# Nanobody mutations against a Streptomyces anti-sigma factor antagonist

## The starting design

The starting design is a 124-residue nanobody, modelled across a strand and a helix of its target, an anti-sigma factor antagonist from Streptomyces. All structures here are predictions, and every verdict on binding comes from calculation rather than experiment.

Target sequence: MKSFTVTVEQQPGLTLITVAGELDLQTLPAVEDATVVVPLGGKVLHVELSGVPFMDSSGLNLLLRLRRRMRQEAGHLVVSGLQEQPAGLLRLTGTYELLTAADSVGVTSPVGRRSPSRV

Starting nanobody: QVQLVESGGGLVQAGGSLRLSCAASERLSSFLALGWFRQAPGKEREFVAAISWVSGRTDYADSVKGRFTISRDNNKNTISLQMNSLKPEDTAVYYCAASYNYHSDHRPEYFPHWGQGTQVTVSS

Structure prediction before any mutation:
Amino acid sequence: MKSFTVTVEQQPGLTLITVAGELDLQTLPAVEDATVVVPLGGKVLHVELSGVPFMDSSGLNLLLRLRRRMRQEAGHLVVSGLQEQPAGLLRLTGTYELLTAADSVGVTSPVGRRSPSRV
Amino acid sequence: QVQLVESGGGLVQAGGSLRLSCAASERLSSFLALGWFRQAPGKEREFVAAISWVSGRTDYADSVKGRFTISRDNNKNTISLQMNSLKPEDTAVYYCAASYNYHSDHRPEYFPHWGQGTQVTVSS
Repeated sequence: MKSFTVTVEQQPGLTLITVAGELDLQTLPAVEDATVVVPLGGKVLHVELSGVPFMDSSGLNLLLRLRRRMRQEAGHLVVSGLQEQPAGLLRLTGTYELLTAADSVGVTSPVGRRSPSRV
Repeated sequence: QVQLVESGGGLVQAGGSLRLSCAASERLSSFLALGWFRQAPGKEREFVAAISWVSGRTDYADSVKGRFTISRDNNKNTISLQMNSLKPEDTAVYYCAASYNYHSDHRPEYFPHWGQGTQVTVSS
């Protein structure tokens, strides 16, 4: 099994989860564990995927569940660093704009842009 | 700095059982990787078992699969290692370890937090 890593960095209102390695059914549980240790009071969950060269449908489904969870908690999911194959999966399934929309820009935005209040 | 304290080590005859416990000064639920390592005289520290606090998912070194069971107790804020069918080859100092980060190959270098260790001696 190839190496897989998940790192968590927590700040007030922001949790950054950085993933490296292939994101599939075997490795998904490590990422799920990281999303549960996040304090419930966080407003932004940032999932950084620049180390992920491959993602299957289980990885995509995790991202969609995280987006739903964050919106239910009046927060935001930010997804960054999509490589070619993961971005292609999102485009093929019609989820690219959903997961990379403007309301997920708050962590990487210039000063004054956190998230739209309508979303 | 988190403090980890192991207990439950001792002398046991081959075929016997021991249960190790690890207590922590912080909530263990804050760590993404929790586990047990061991070090026999003249050998490098090696992985024994790991557990996810949240999901209860476990991983074991091949040499202990089927004989050792890692578990967690939220009320006591501990993880434990039930060691059954012990062999002389299991003789080592056993360490509890924790990390805020997860690495699938469980190398000791990825764990910044360690207990002092507890001696397990298995006699013939």

Residues are numbered sequentially along each chain, not by an antibody scheme.

The nanobody's CDR3 loop runs along the target's N-terminal strand. Its Tyr102 and Ser104 form backbone-to-backbone hydrogen bonds with target Val6 and Phe4, much as neighboring strands do in a sheet. In the same loop, Asn101 lies against target Thr7 and hydrogen-bonds to the backbone of Val8, while His103 rests on target Thr5.

The helix meets all three CDRs. CDR1 places Leu32 against target Asp33 and Ala34, and the side chain of Tyr102 reaches target Ala30. From CDR2, Ser52 hydrogen-bonds to target Asp33, Val54 touches target Val36, and Arg57 lies on target Pro29.

## Round 1: R57Y

With R57Y in CDR2, the modelled interaction gets weaker. Arg57 rests against Pro29 of the target helix, whereas tyrosine finds no lasting contact. A long, flexible arginine can probably lay its carbon chain on the proline in a way that a rigid aromatic ring cannot. The starting sequence remains the working design.

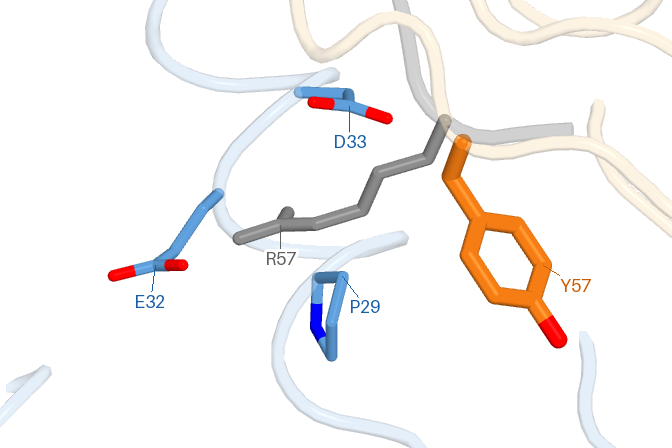
R57Y near target Pro29, Glu32 and Asp33, with the old side chain in gray, the new one in orange and target residues in blue. These views use one predicted model apiece and draw its polar contacts as dashes; the description keeps to bonds found in a majority of the models.

## Round 2: Y100W and D105L

Predicted affinity is far lower when CDR3 takes Y100W and D105L together. Tyr100 has no consistent contact with the target and Asp105 only grazes target Ser3, yet the variant cannot be placed reliably. The old contacts do not explain this. Both residues flank the segment that follows the target strand, so added bulk or a lost charge might alter the loop's shape. Neither mutation is kept.

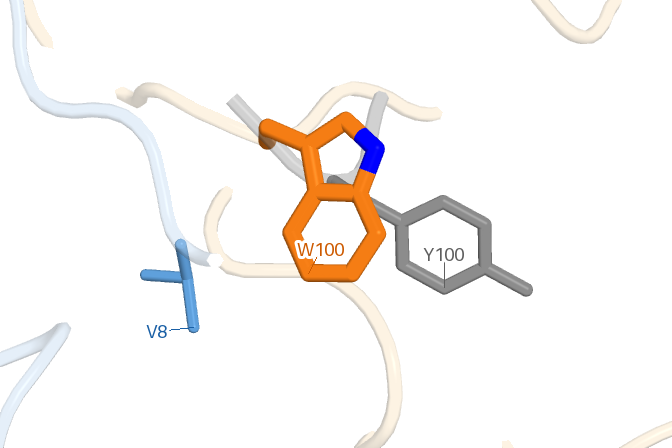
Y100W near target Val8, with the variant laid onto the earlier design's pose.

## Round 3: R57Y and Y102E

Pairing R57Y with Y102E in CDR3 is predicted to diminish binding sharply. The model no longer settles on a binding mode, so the contacts of Arg57 with target Pro29 and of Tyr102 with target Val6 and Ala30 have no clear successors. R57Y alone costs less, which suggests that Y102E adds damage. Glutamate puts a negative charge where a ring lay on nonpolar Ala30, near the target's acidic Asp33. The pair is dropped.

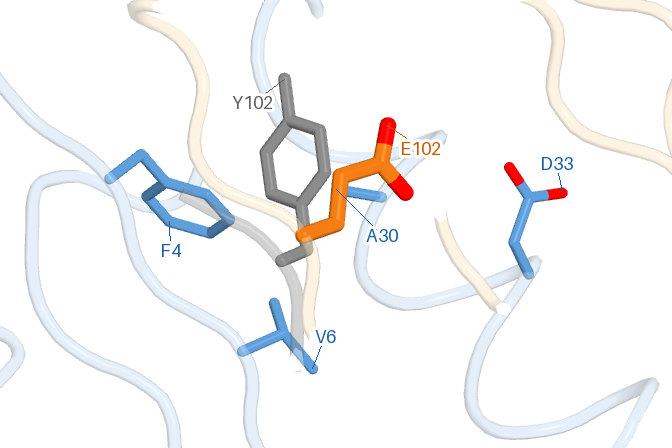
Y102E with target Phe4, Val6, Ala30 and Asp33.

## Round 4: S55N and N101M

The variant carrying S55N in CDR2 and N101M in CDR3 is greatly inferior by the score. In the working design, Ser55 just brushes target Asp33, while Asn101 touches target Thr7 and bonds to the Val8 backbone. After the changes, the nanobody's position is uncertain. Methionine lacks asparagine's polar amide and may be a poor partner for exposed backbone, although S55N could also be responsible. Both are discarded.

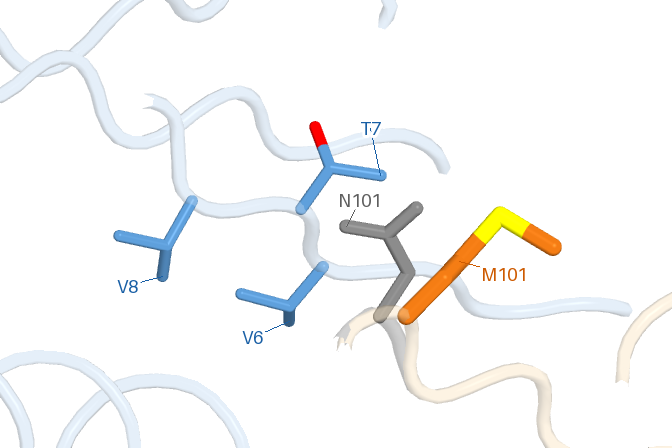
N101M beside target Val6, Thr7 and Val8.

## Round 5: N101S and S104G

Two CDR3 mutations, N101S and S104G, make the modelled interaction much weaker. Ser101 still touches target Thr7 and now hydrogen-bonds to it, but the bond to the Val8 backbone is gone. Gly104 keeps the main-chain pairing with target Phe4 while losing serine's packing and its side-chain bond to the Phe4 backbone.

Both ends of the paired segment thus give up a link to the target's main chain, and glycine may also loosen the loop. How the loss divides between the two is unknown, and the working design is unchanged.

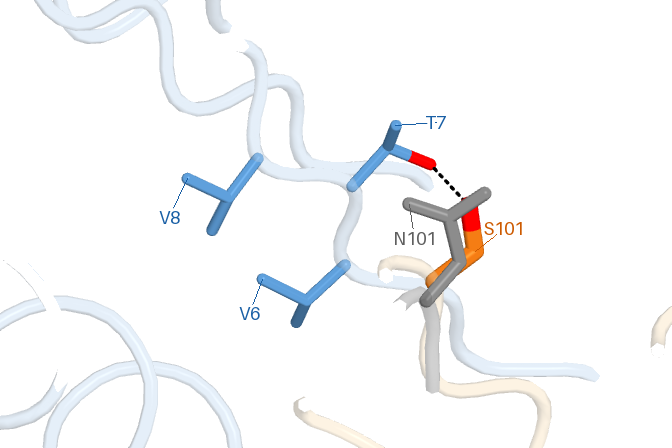
N101S alongside target Val6, Thr7 and Val8.

## Round 6: L32G

L32G in CDR1 lowers predicted affinity by a wide margin. Leucine sits against target Asp33 and Ala34, but glycine makes only a glancing contact with Asp33. CDR2 picks up contacts: Val54 touches target Asp33 and bonds to it through its own backbone, and Ser55 meets target Pro29. These apparently cannot make up for the missing nonpolar side chain, so Leu32 stays.

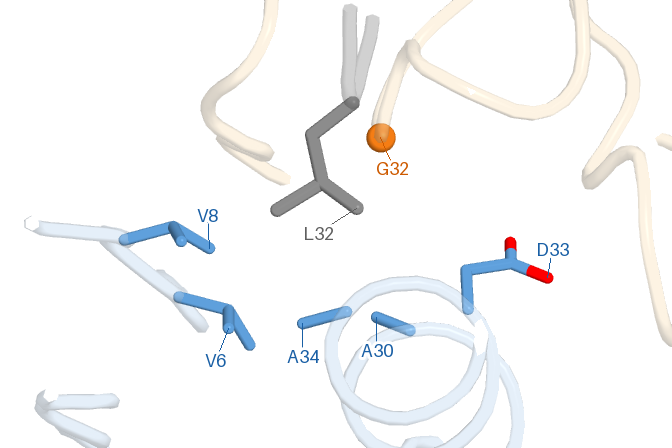
L32G with target Val6, Val8, Ala30, Asp33 and Ala34.

## Round 7: L32F

L32F is also predicted to diminish binding greatly. Where leucine fits against target Asp33 and Ala34, phenylalanine yields no dependable arrangement of the complex. Both side chains are hydrophobic, so shape is the likelier issue: a broad, flat ring may not suit the space beside the helix. The mutation is set aside.

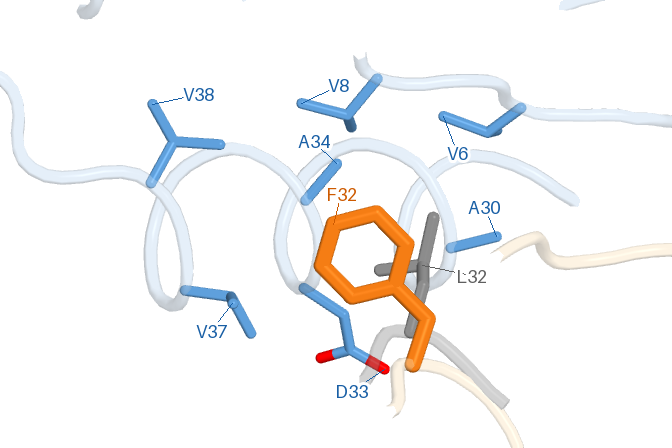
L32F among target Val6, Val8, Ala30, Asp33, Ala34, Val37 and Val38.

## Round 8: L32P

By the score, L32P is far inferior to the working design. Proline still contacts target Asp33 and Ala34, and the nanobody's Val54 gains contact with Asp33, so the contacts alone do not account for the drop. Proline has a shorter reach than leucine, restricts the backbone and lacks an amide hydrogen, any of which could spoil the fit of CDR1. Leucine is retained.

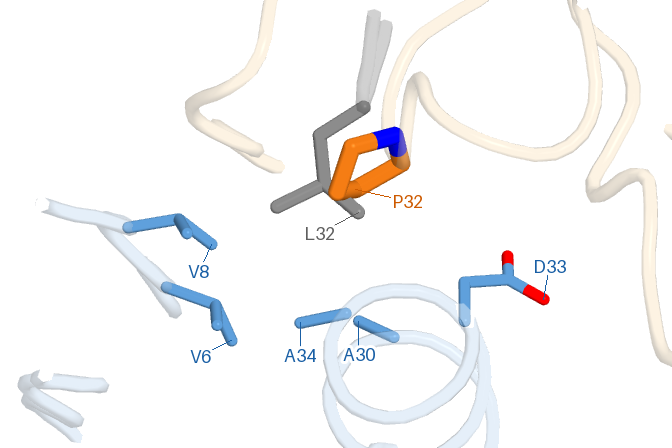
L32P with target Val6, Val8, Ala30, Asp33 and Ala34.

## Round 9: R57I and Y102I

Under R57I and Y102I together, the modelled interaction gets much weaker. Arg57 had lain on target Pro29 and Tyr102 on target Ala30, with the tyrosine's backbone paired to Val6. The variant has no well-defined placement. Isoleucine is shorter than either original and branches close to the backbone, so it may fail to reach the helix from one or both positions. Neither is carried forward.

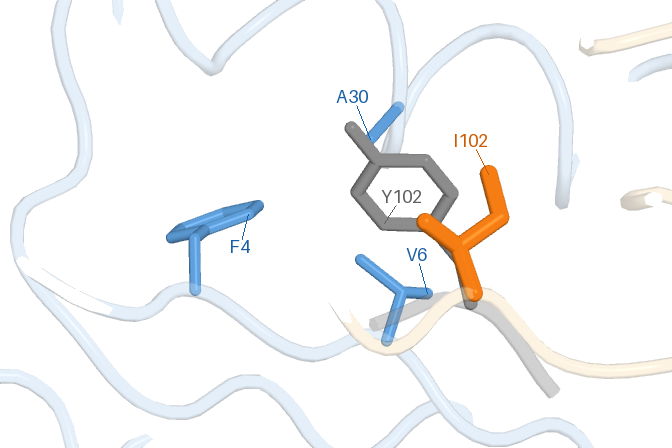
Y102I near target Phe4, Val6 and Ala30.

## Round 10: S52R

S52R in CDR2 leaves predicted affinity essentially unchanged. Serine's hydrogen bond to target Asp33 disappears, and arginine only skims target Pro29, Ala30 and Asp33, while the nanobody's Val54 comes against Asp33. Despite the opposite charges, no salt bridge appears. Either the serine bond contributes little or the new contacts offset its loss. The working design keeps Ser52.

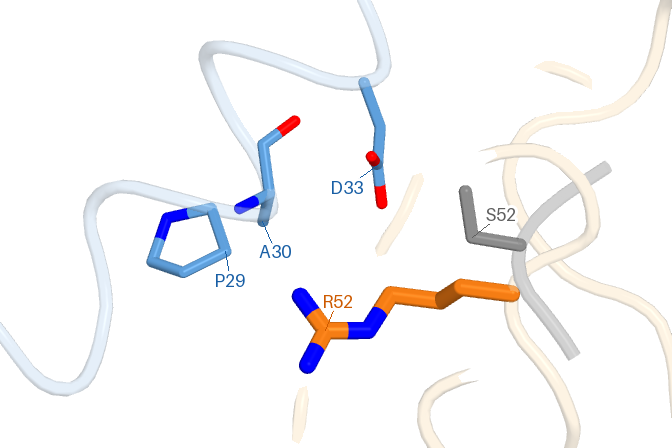
S52R near target Pro29, Ala30 and Asp33.

## Round 11: N101D and Y110N

N101D and Y110N, both in CDR3, are together predicted to boost binding. Asp101 does what asparagine did, lying on target Thr7 and hydrogen-bonding to the Val8 backbone. Position 110 has no persistent target contact as either tyrosine or asparagine.

These unchanged contacts leave the gain unexplained. Aspartate has nearly the shape of asparagine, and its carboxylate may accept a backbone hydrogen bond more strongly, but Y110N could equally act through the loop's conformation. Both mutations enter the working design.

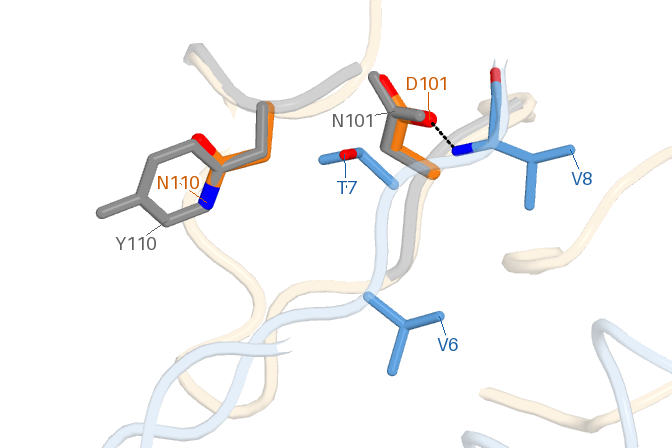
The N101D and Y110N variant, with target Val6, Thr7 and Val8.

## Round 12: W53G

Adding W53G in CDR2 makes the modelled interaction stronger. Neither tryptophan nor glycine holds a contact with the target, and the changes appear elsewhere. The adjacent Val54 gains contact with target Asp33, while the nanobody's Leu32 gives up one with target Val37.

Removing a bulky ring and freeing the backbone may let CDR2 settle better on the helix. The new Val54 contact is unlikely to be the whole reason, since it also appears in rounds 6, 8 and 10 without a gain. W53G joins N101D and Y110N in the working design.

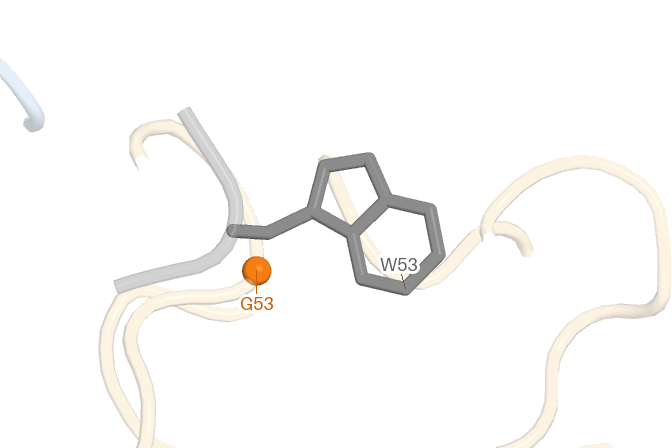
W53G, with no target residue close enough to be drawn.

## Round 13: L32E

On this background, predicted affinity falls steeply with L32E. Leucine's packing on target Asp33 and Ala34 gives way to a complex that cannot be modelled with confidence. Glutamate would bring a negative charge next to Asp33 and remove nonpolar surface from Ala34. Taken with glycine, phenylalanine and proline, this suggests that the site needs leucine's shape as well as its hydrophobicity. The mutation is not adopted.

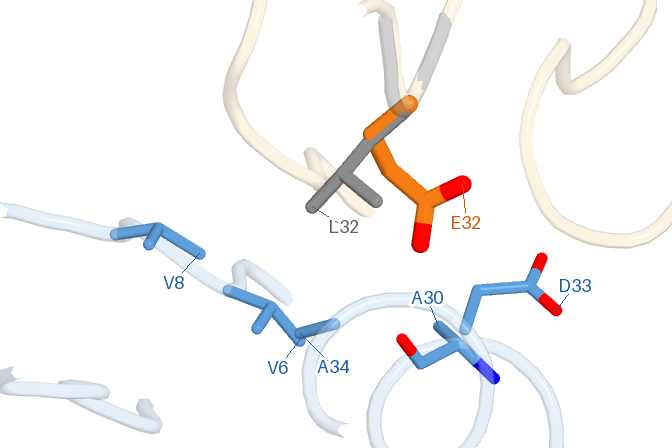
L32E near target Val6, Val8, Ala30, Asp33 and Ala34, with the variant laid onto the earlier design's pose.

## Round 14: Y102W and S104W

The double mutation Y102W and S104W proves far inferior by the score. These CDR3 positions supply the backbone pairing with target Val6 and Phe4, and with tryptophan at both, no convincing binding mode emerges. Main-chain bonds need a close approach, which large rings could obstruct, and Trp104 also lacks serine's hydroxyl. The two effects cannot be separated, and the working design stands.

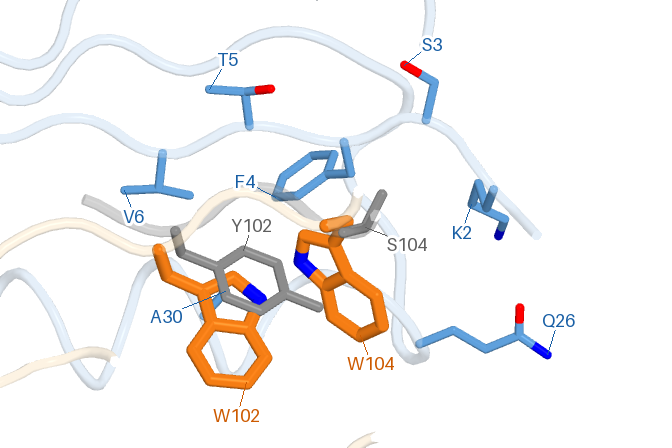
S104W and Y102W with target Lys2 through Val6, Gln26 and Ala30.

## Round 15: S104H

Predicted affinity is lower with S104H alone. Histidine preserves the main-chain pairing and packing with target Phe4 and adds contact with target Met1. It loses the bond from serine's side chain to the Phe4 backbone. That bond probably matters more than touching the end of the target chain, a reading consistent with the glycine and tryptophan variants. Ser104 is kept.

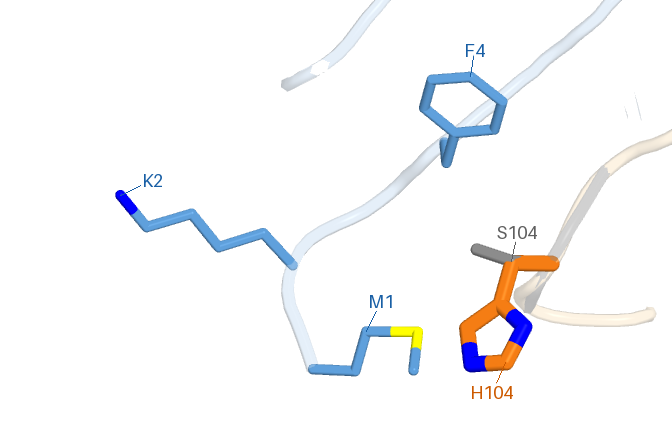
S104H near target Met1, Lys2 and Phe4, with the old binder laid onto the new pose.

## The final design

The best design overall is the one from round 12, carrying W53G, N101D and Y110N. Its predicted affinity is far higher than that of the start, and its interface is modelled with confidence. The original strand pairing persists, and in CDR2, Val54 now touches target Asp33 as well as Val36, while Ser55 joins Ser52 in hydrogen-bonding to Asp33.

Final nanobody: QVQLVESGGGLVQAGGSLRLSCAASERLSSFLALGWFRQAPGKEREFVAAISGVSGRTDYADSVKGRFTISRDNNKNTISLQMNSLKPEDTAVYYCAASYDYHSDHRPENFPHWGQGTQVTVSS

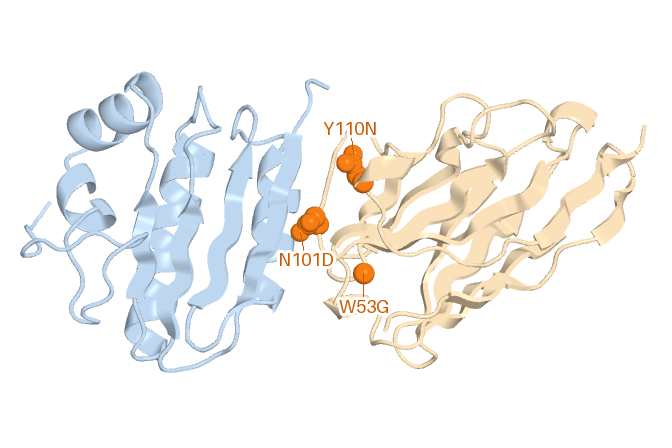
The final complex, with the target in pale blue, the nanobody in pale orange and the side chains that differ from the start as orange spheres.

## What this target wants from a binder

Along the target strand from Phe4 to Val8, the predictions favor backbone pairing through nanobody positions 102 and 104, with short polar side chains at either end that also bond to the target's main chain. Serine suits 104. Aspartate or asparagine suits 101, with aspartate favored only as tested alongside Y110N. Tyr102 bridges strand and helix, and every variant replacing it fares much worse, though each carries a second mutation.

On the helix, the predictions favor leucine at nanobody position 32 against target Asp33 and Ala34, and arginine at 57 against target Pro29. Small polar residues at 52 and 55 supply hydrogen bonds to target Asp33, although 52 tolerates arginine. Glycine is preferred to tryptophan at 53, a reminder that residues outside the contact surface can matter.

The models argue against shrinking, enlarging, rigidifying or charging Leu32, against crowding the paired CDR3 segment with large rings, and against trading hydrogen bonds to the target's backbone for contacts elsewhere.